Designing an antibody Fv against a helix-turn-helix regulator

This site asks a binder to cover exposed leucines in a short loop while accommodating the acidic and polar side chains on the helices around them. Burying the leucines should be favorable, but any polar group that loses its water needs a new partner. The target is a helix-turn-helix transcriptional regulator from the Terrabacteria group, and the binder is an antibody Fv. Every structure and outcome here is a computed prediction, with no laboratory measurement behind it.

Target sequence: MTNSKQINIYNVIGKNIKKYRKEKGFTQRKLAETLLLSESFIAKLESDTYQTISIDTLEQIAIFLNVDITNFFDKSIVEEKKELVMS

Starting design: VH: QVQLKESGPGLVAPSQSLSITCTVSGFSLTDYIVHWVRQPPGKGLEWLGVITDSGRAFYNSALMSRLSINRDNSKSQVFLKLNSLQTDDTAIYYCARDDDGDPGTMAYWGQGTLVTVSA VL: DIQMTQSPASLSASVGETVTITCRASENIYKNLAWYQHKQGKSPQLLVYNADKLEEGVPSRFSGSGSGTQFSLKINSLQPEDFGSYYCQHTFGRYRTFGGGTKLEIK

Folding the sequences together gives this model.
């Protein structure tokens, strides 16, 4: 009956960062070096592990990737694959 | 307890090279970014450069032709090398740890080491 | 390169006074600015990060403010231990540039 796992907002953020980073053609290393973040931190943030990020750092990433910071909160990145199964 | 300690030569002649070692303890150097900063006598703080946890270094543009920064994680050490010394390279040299996840603040500093460049 | 212009270069004040030090960035750095205190014979000490957040253990008489290109450090009710030098530093991107510093002296 029960369903639902609570969506971990940091996993949502990390998966959206990965999406937009890849769209711009940047490696994790390029993103980390440009913003002086550790590559280890970026890797954890984009993974399924629990890794927090401050809003101030998230804003720097948004600026570098030239996306609206609100795009990183789009929960569809983690939820909607099940509905793409064909009818 | 997080600690950083610089060890340098004290006195060096002009035109020679300066080598300073930053030895860290109380944390794993492998996961951290380390900065170098200096202060010439009677002057302000000058950022020299940084080495990332992946080993990539970035330098103050005014010094980049003379400066190299390296790390050896197995020895818990970061190294600064400055070539072609001039008397105005006299300064106290510091290493400092960058905080991971919040950009660019230096909460932990070494005690500093004075290097004098004099004929 | 982002340049940081700090003023005043020196400042005399009495214990109990309130002082303000300013810092201007040559381009928008949002809130990516830190303030350090540096006393002679000691290592620099972080006071404020992200423009307005106090580092743990820093007295509440210190406060930072600003965003964009204009920033201030305010010290209310100066104490004898507050005399020394103060530096702003941008933390935007992968370079770190210090301001020229402000020497705060007892009047």
């Amino acid at each position: 009956m029960t369903n639902s796992k609570q969506i971990n907002i940091y996993n949502v953020i990390g998966k959206n960062i990965k999406k937009y980073r890849k769209e711009k053609g940047f490696t994790q290393r390029k993103l980390a070096e440009t913003l002086l973040l550790s590559e280890s931190f970026i890797a954890k943030l984009e993974s399924d592990t629990y890794q927090t990020i401050s809003i101030d750092t998230l804003e720097q990433i948004a600026i570098f990737l030239n996306v609206d910071i609100t795009n990183f909160f789009d929960k569809s990145i983690v939820e909607e694959k099940k509905e793409l199964v064909m009818s | 307890q997080v600690q950083l300690k610089e060890s340098g030569p004290g006195l060096v002649a002009p035109s020679q090279s300066l080598s300073i070692t930053c030895t860290v303890s109380g944390f794993s150097l492998t996961d951290y970014i380390v900065h170098w900063v200096r202060q010439p006598p009677g002057k302000g703080l000058e950022w020299l450069g940084v080495i990332t946890d992946s080993g990539r270094a970035f330098y103050n543009s005014a010094l980049m032709s003379r400066l190299s920064i390296n790390r050896d994680n197995s020895k818990s050490q970061v190294f600064l090398k400055l070539n072609s010394l001039q008397t105005d390279d006299t300064a106290i040299y510091y290493c400092a740890r960058d905080d991971d996840g919040d950009p660019g603040t230096m909460a932990y500093w070494g005690q500093g080491t004075l290097v004098t460049v004099s004929a | 390169d982002i340049q940081m212009t700090q003023s005043p270069a020196s400042l005399s004040a009495s214990v109990g006074e309130t002082v303000t030090i300013t810092c201007r960035a040559s381009e928008n750095i949002y809130k990516n600015l830190a303030w350090y205190q540096h006393k002679q014979g000691k290592s620099p000490q972080l006071l404020v990060y992200n423009a307005d957040k106090l580092e743990e253990g820093v007295p509440s008489r210190f406060s930072g403010s600003g965003s964009g290109t204009q920033f201030s450090l305010k010290i209310n009710s100066l104490q004898p231990e507050d005399f020394g030098s103060y530096y702003c530093q941008h933390t935007f991107g992968r370079y770190r540039t210090f301001g020229g510093g402000t020497k705060l002296e007892i009047k």

HC and LC mark the binder's heavy and light chains, each numbered sequentially. At the start, HC Ile33 lies across target Leu36, Leu37 and Ser38, while HC Val50 and LC Arg96 also close around Leu36. On one flank HC Arg56 and HC Phe58 meet target Glu33, and on the other several LC residues converge on target Gln60. Each variant is made from, and compared with, the working design, meaning the best so far.

LC Lys53→Arg leaves predicted affinity about level. The CDR-L2 lysine only grazes target Asp56, whereas arginine forms a salt bridge with it. Competition from water may make that ion pair worth little, and the swap is not kept.

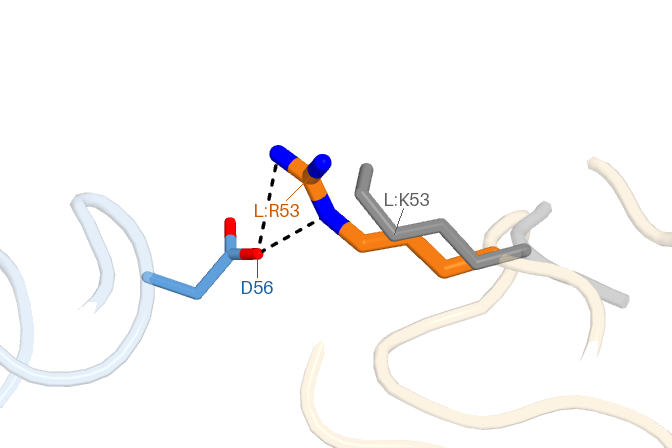
LC Lys53→Arg beside target Asp56, with the old side chain gray, the new one orange and the target blue. Only one of the repeated predictions is pictured each time, with dashes for its possible hydrogen bonds; the text counts only contacts that most of the models share.

HC Asp102→Gln/LC Tyr30→Trp/LC Phe92→Tyr ranks about the same and is set aside. Glutamine gives up the aspartate's hydrogen bond to target Ser54. Tryptophan preserves the packing on target Ile63 and adds a hydrogen bond to Glu59, while the new tyrosine rests on target Gln60 as phenylalanine does. HC Ser54 also gains a hydrogen bond to target Glu33. These changes may offset one another, or each may matter little.

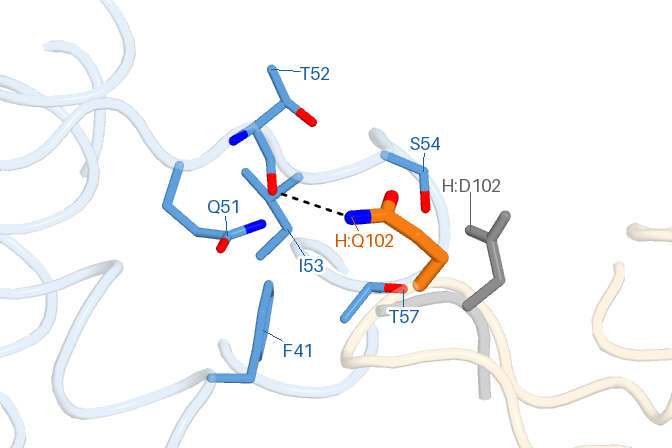
HC Asp102→Gln with nearby target residues, including Phe41, Ser54 and Thr57.

Predicted affinity falls steeply with HC Val50→Tyr/LC Asn32→Gly/LC Arg94→Ile, so the working design stands. In that design the valine touches target Leu36, the asparagine hydrogen-bonds to target Gln60, and the arginine pairs backbone to backbone with target Thr34. The variant cannot be placed reliably on the target. Tyrosine might crowd the leucine, and glycine has no side chain to offer the glutamine, but the blame cannot be divided.

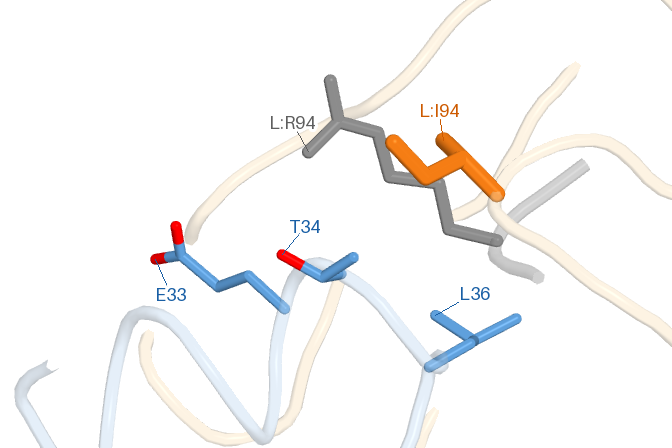
LC Arg94→Ile, overlaid on the working design's pose, near target Glu33, Thr34 and Leu36.

HC Ile33→Leu/HC Val50→Phe/HC Arg56→Glu is predicted to be severely damaging and is dropped. No dependable binding geometry emerges, so only the old contacts can guide us. The first two swaps reshape side chains that fit against target Leu36, and the third turns the salt-bridge partner of target Glu33 into a like charge. Poor fit and repulsion are both plausible.

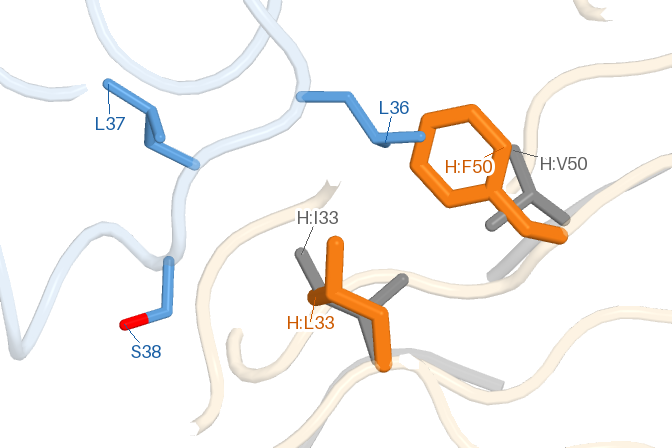
HC Ile33→Leu/HC Val50→Phe, overlaid on the working design's pose, with target Leu36, Leu37 and Ser38.

On its own, HC Arg56→Lys is predicted to be harmless, though it brings no gain and is not adopted. Lysine still lies against target Glu33 but lacks arginine's salt bridge, which suggests that this CDR-H2 ion pair is dispensable.

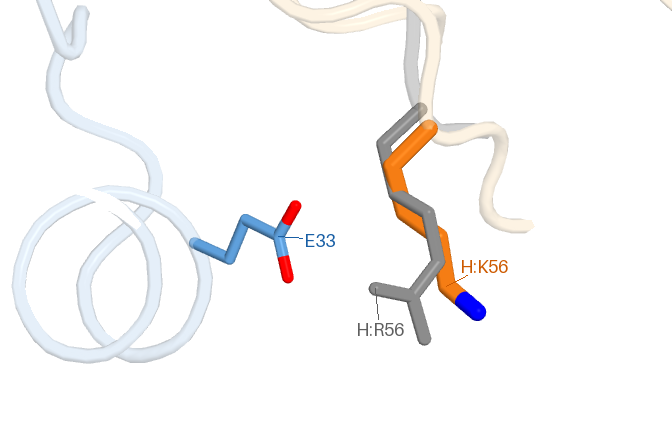
HC Arg56→Lys next to target Glu33.

For HC Asp102→Gly, the predicted effect is neutral. The hydrogen bond to target Ser54 disappears, and glycine merely brushes target Leu37 and Thr57. Perhaps that bond only just repays the cost of desolvating a carboxylate in CDR-H3. Aspartate stays in the working design.

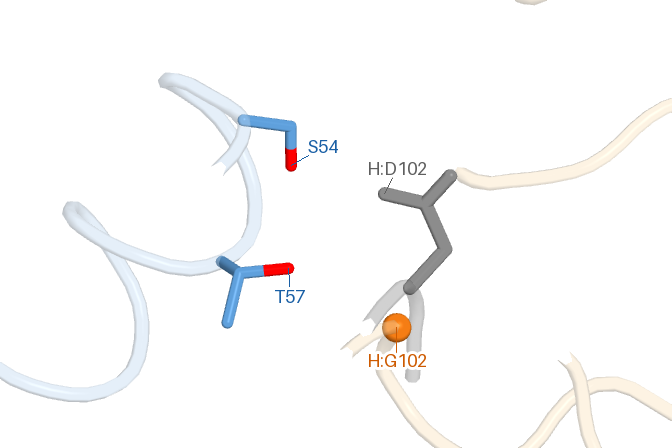
HC Asp102→Gly with target Ser54 and Thr57.

The variant HC Ser54→Glu/LC Asn50→Tyr/LC Gly93→His ranks far worse and is discarded. Its placement is too uncertain to give contacts. The original serine sits at the edge of target Arg29, Glu33 and Glu39, where another acid could be repelled. The asparagine hydrogen-bonds to target Asp56, and the glycine's backbone to target Gln60. Disturbing any of these spots could account for the loss.

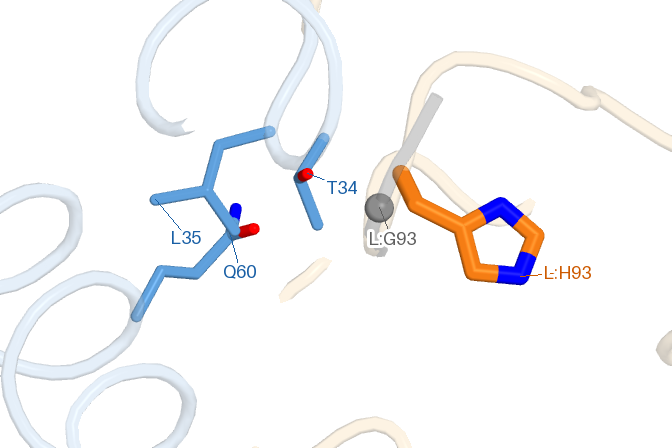
LC Gly93→His, overlaid on the working design's pose, near target Thr34, Leu35 and Gln60.

HC Asp53→Thr/HC Asp100→Gly/LC Gly93→Tyr is predicted to be tolerated, without displacing the working design. Threonine stays against target Ser38 but loses the hydrogen bond to the Glu39 backbone. The new glycine trades a faint touch on target Phe41 for a backbone bond with Ser38. Tyrosine replaces a backbone bond to target Gln60 with packing against Leu35 and Gln60, so LC position 93 can evidently take a large ring in this setting. Neighbors shift too: HC Ile33 and LC Asn50 lose some packing, HC Ser54 and HC Asp102 gain contacts, and HC Arg56 approaches the like charge of target Lys30.

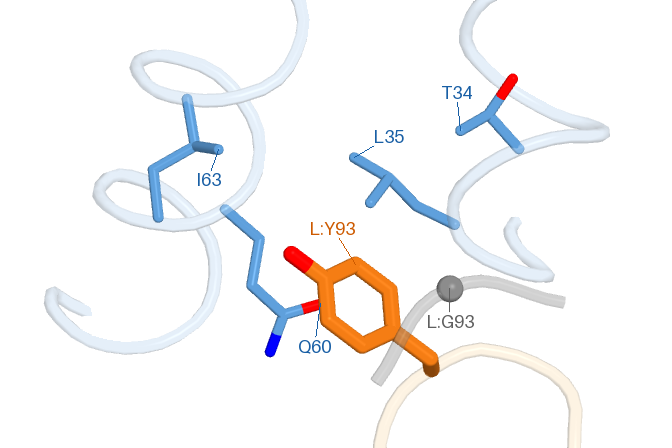
LC Gly93→Tyr among target Thr34, Leu35, Gln60 and Ile63.

With HC Arg56→Asn, predicted affinity hardly moves, and arginine is retained. The neutral amide keeps contact with target Glu33 and offers a hydrogen bond in place of the salt bridge. Together with the lysine result, this implies that a compatible polar neighbor is enough here.

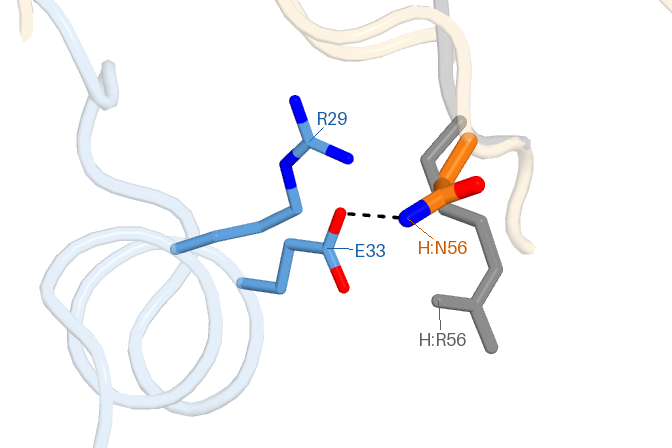
HC Arg56→Asn with target Arg29 and Glu33.

The predicted effect of HC Asp31→Glu/HC Asp53→Gln/LC Arg96→Tyr is strongly negative, and none of the swaps is kept. In the working design HC Asp31 skims target Ser38 and Ser40, HC Asp53 hydrogen-bonds to the backbone of target Glu39, and LC Arg96 leans on target Leu36. The variant has no trustworthy pose. Glutamine may be too long for the backbone site, or a rigid ring may fit the leucine less well than flexible arginine.

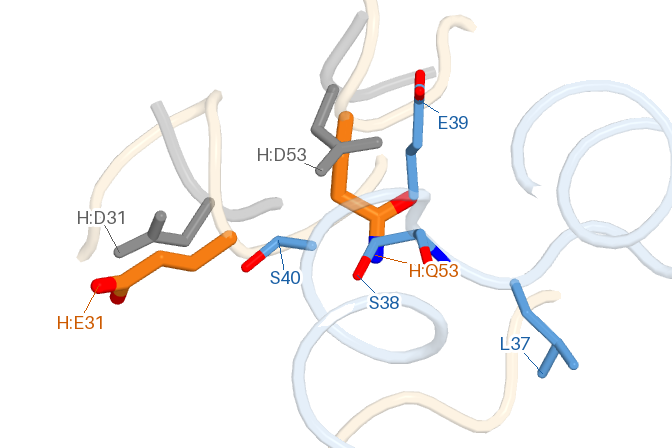
HC Asp53→Gln/HC Asp31→Glu, overlaid on the working design's pose, along target Leu37, Ser38, Glu39 and Ser40.

HC Asp31→Trp/HC Phe58→Leu/HC Asp102→Met ranks worse and is left behind. It puts a bulky indole at a light contact near target Ser40, removes the ring lying on target Glu33, and takes away the partner of target Ser54. How it would sit is unclear. Since glycine at HC position 102 is tolerated, losing the aspartate's hydrogen bond is unlikely to be the whole explanation.

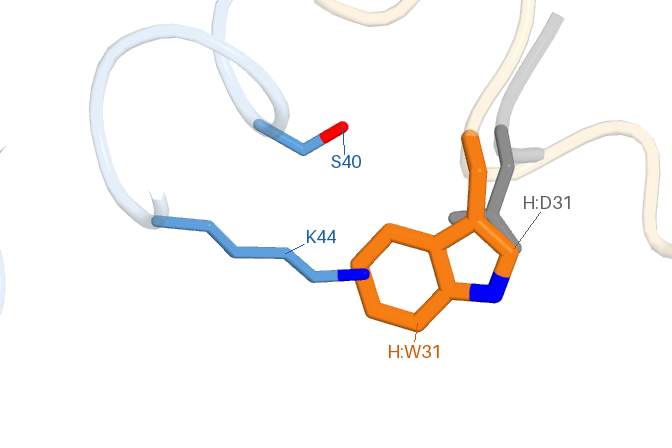
HC Asp31→Trp near target Ser40 and Lys44.

HC Asp31→Asn/HC Ile33→Val/HC Gly101→Gln is predicted to be very harmful, leaving the working design unchanged. Valine shortens the side chain spanning the target's leucine loop, glutamine adds bulk where CDR-H3 passes target Phe41 and Thr57, and asparagine removes a peripheral charge. Lost packing or a distorted CDR-H3 could be responsible, but there is no reliable complex to decide between them.

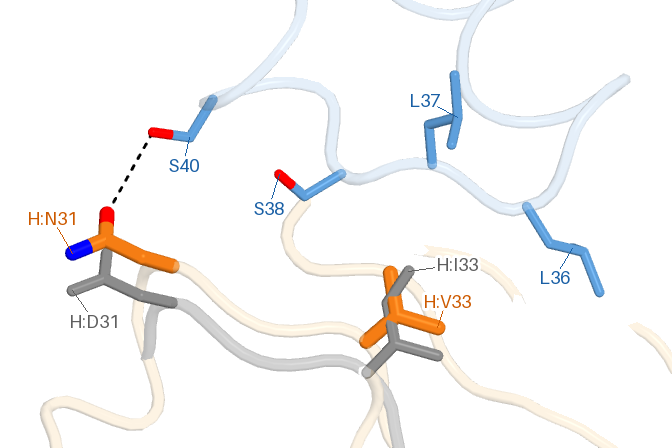
HC Ile33→Val/HC Asp31→Asn with target Leu36, Leu37, Ser38 and Ser40.

Predicted affinity rises with LC Asn32→Ser, and this variant becomes the working design. The CDR-L1 asparagine both presses against target Gln60 and hydrogen-bonds to it, whereas serine keeps only the hydrogen bond. A smaller polar group may satisfy the glutamine with less crowding.

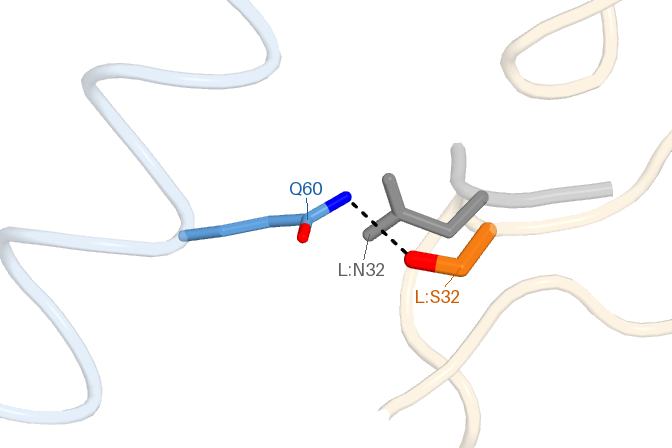
LC Asn32→Ser facing target Gln60.

HC Gly104→Ser is predicted to be advantageous and is carried forward with LC Ser32. Glycine makes no consistent contact from this CDR-H3 position, but serine rests against target Leu36 and hydrogen-bonds to its backbone. The benefit probably comes from covering more of the leucine while giving a main-chain polar group a partner.

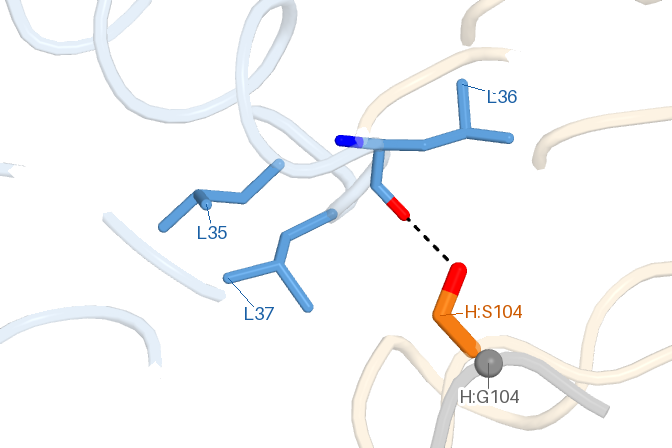
HC Gly104→Ser beside target Leu35, Leu36 and Leu37.

HC Ser54→Gly/HC Thr105→Val/LC Asp52→Asn ranks better, and all three swaps enter the working design. HC Ser54 by now lies against target Arg29, while glycine only skirts Arg29 and Glu39. The other two positions make no steady target contact before or after, and HC Asp53 ends up near the like charge of target Glu39. The contacts do not explain the gain. Altered loop conformation or less negative charge facing an acidic site might contribute, but no single swap can be credited.

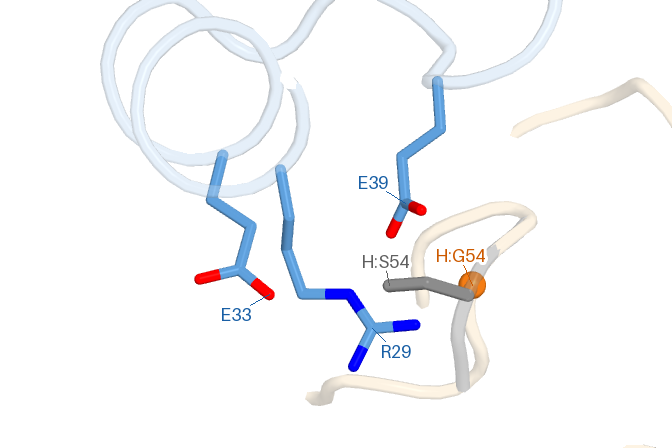
HC Ser54→Gly with target Arg29, Glu33 and Glu39.

That working design is the best overall. It carries HC Ser54→Gly/HC Gly104→Ser/HC Thr105→Val/LC Asn32→Ser/LC Asp52→Asn, ranks far better than the start, and has a confidently predicted interface.

Final design: VH: QVQLKESGPGLVAPSQSLSITCTVSGFSLTDYIVHWVRQPPGKGLEWLGVITDGGRAFYNSALMSRLSINRDNSKSQVFLKLNSLQTDDTAIYYCARDDDGDPSVMAYWGQGTLVTVSA VL: DIQMTQSPASLSASVGETVTITCRASENIYKSLAWYQHKQGKSPQLLVYNANKLEEGVPSRFSGSGSGTQFSLKINSLQPEDFGSYYCQHTFGRYRTFGGGTKLEIK

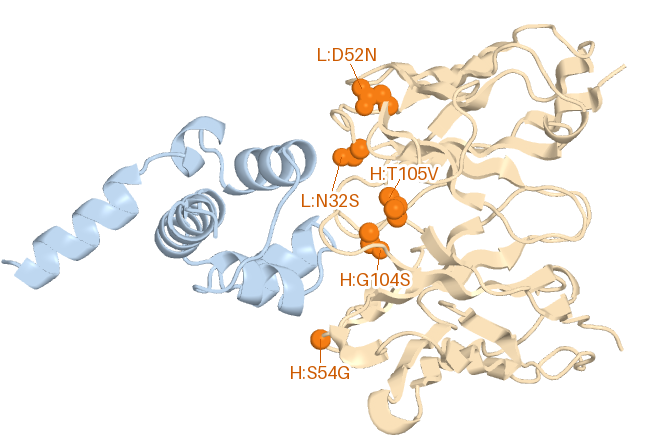
The whole final complex, with the target pale blue, the binder pale orange and side chains that differ from the start as orange spheres.

The predictions favor a close fit around target Leu36 and Leu37. In the final complex this comes from aliphatic HC Ile33, HC Val50 and HC Pro103, the long side chain of LC Arg96, and the small, polar HC Ser104. Exposed target backbone finds partners too, at Leu36 with the main chain of HC Ser104, at Thr34 with that of LC Arg94, and at Glu39 and Ser40 with HC Asp53. Facing target Gln60, a small hydrogen-bonding residue is favored at LC position 32. The serines there and at HC position 104 are the only gains traced to single swaps.

Around the rim, LC Tyr30 covers target Ile63, LC Lys31 pairs with target Asp56 and Glu59, and LC Lys53 also reaches Asp56. Individual rim contacts appear negotiable: HC position 56 accepts arginine, lysine or asparagine, and HC position 102 can lose its side chain. The predictions disfavor combinations that put aromatic rings at HC position 50 or LC position 96, reshape HC Ile33, or add acids near target Glu33 and Glu39, although each of these cautions rests on variants with several swaps.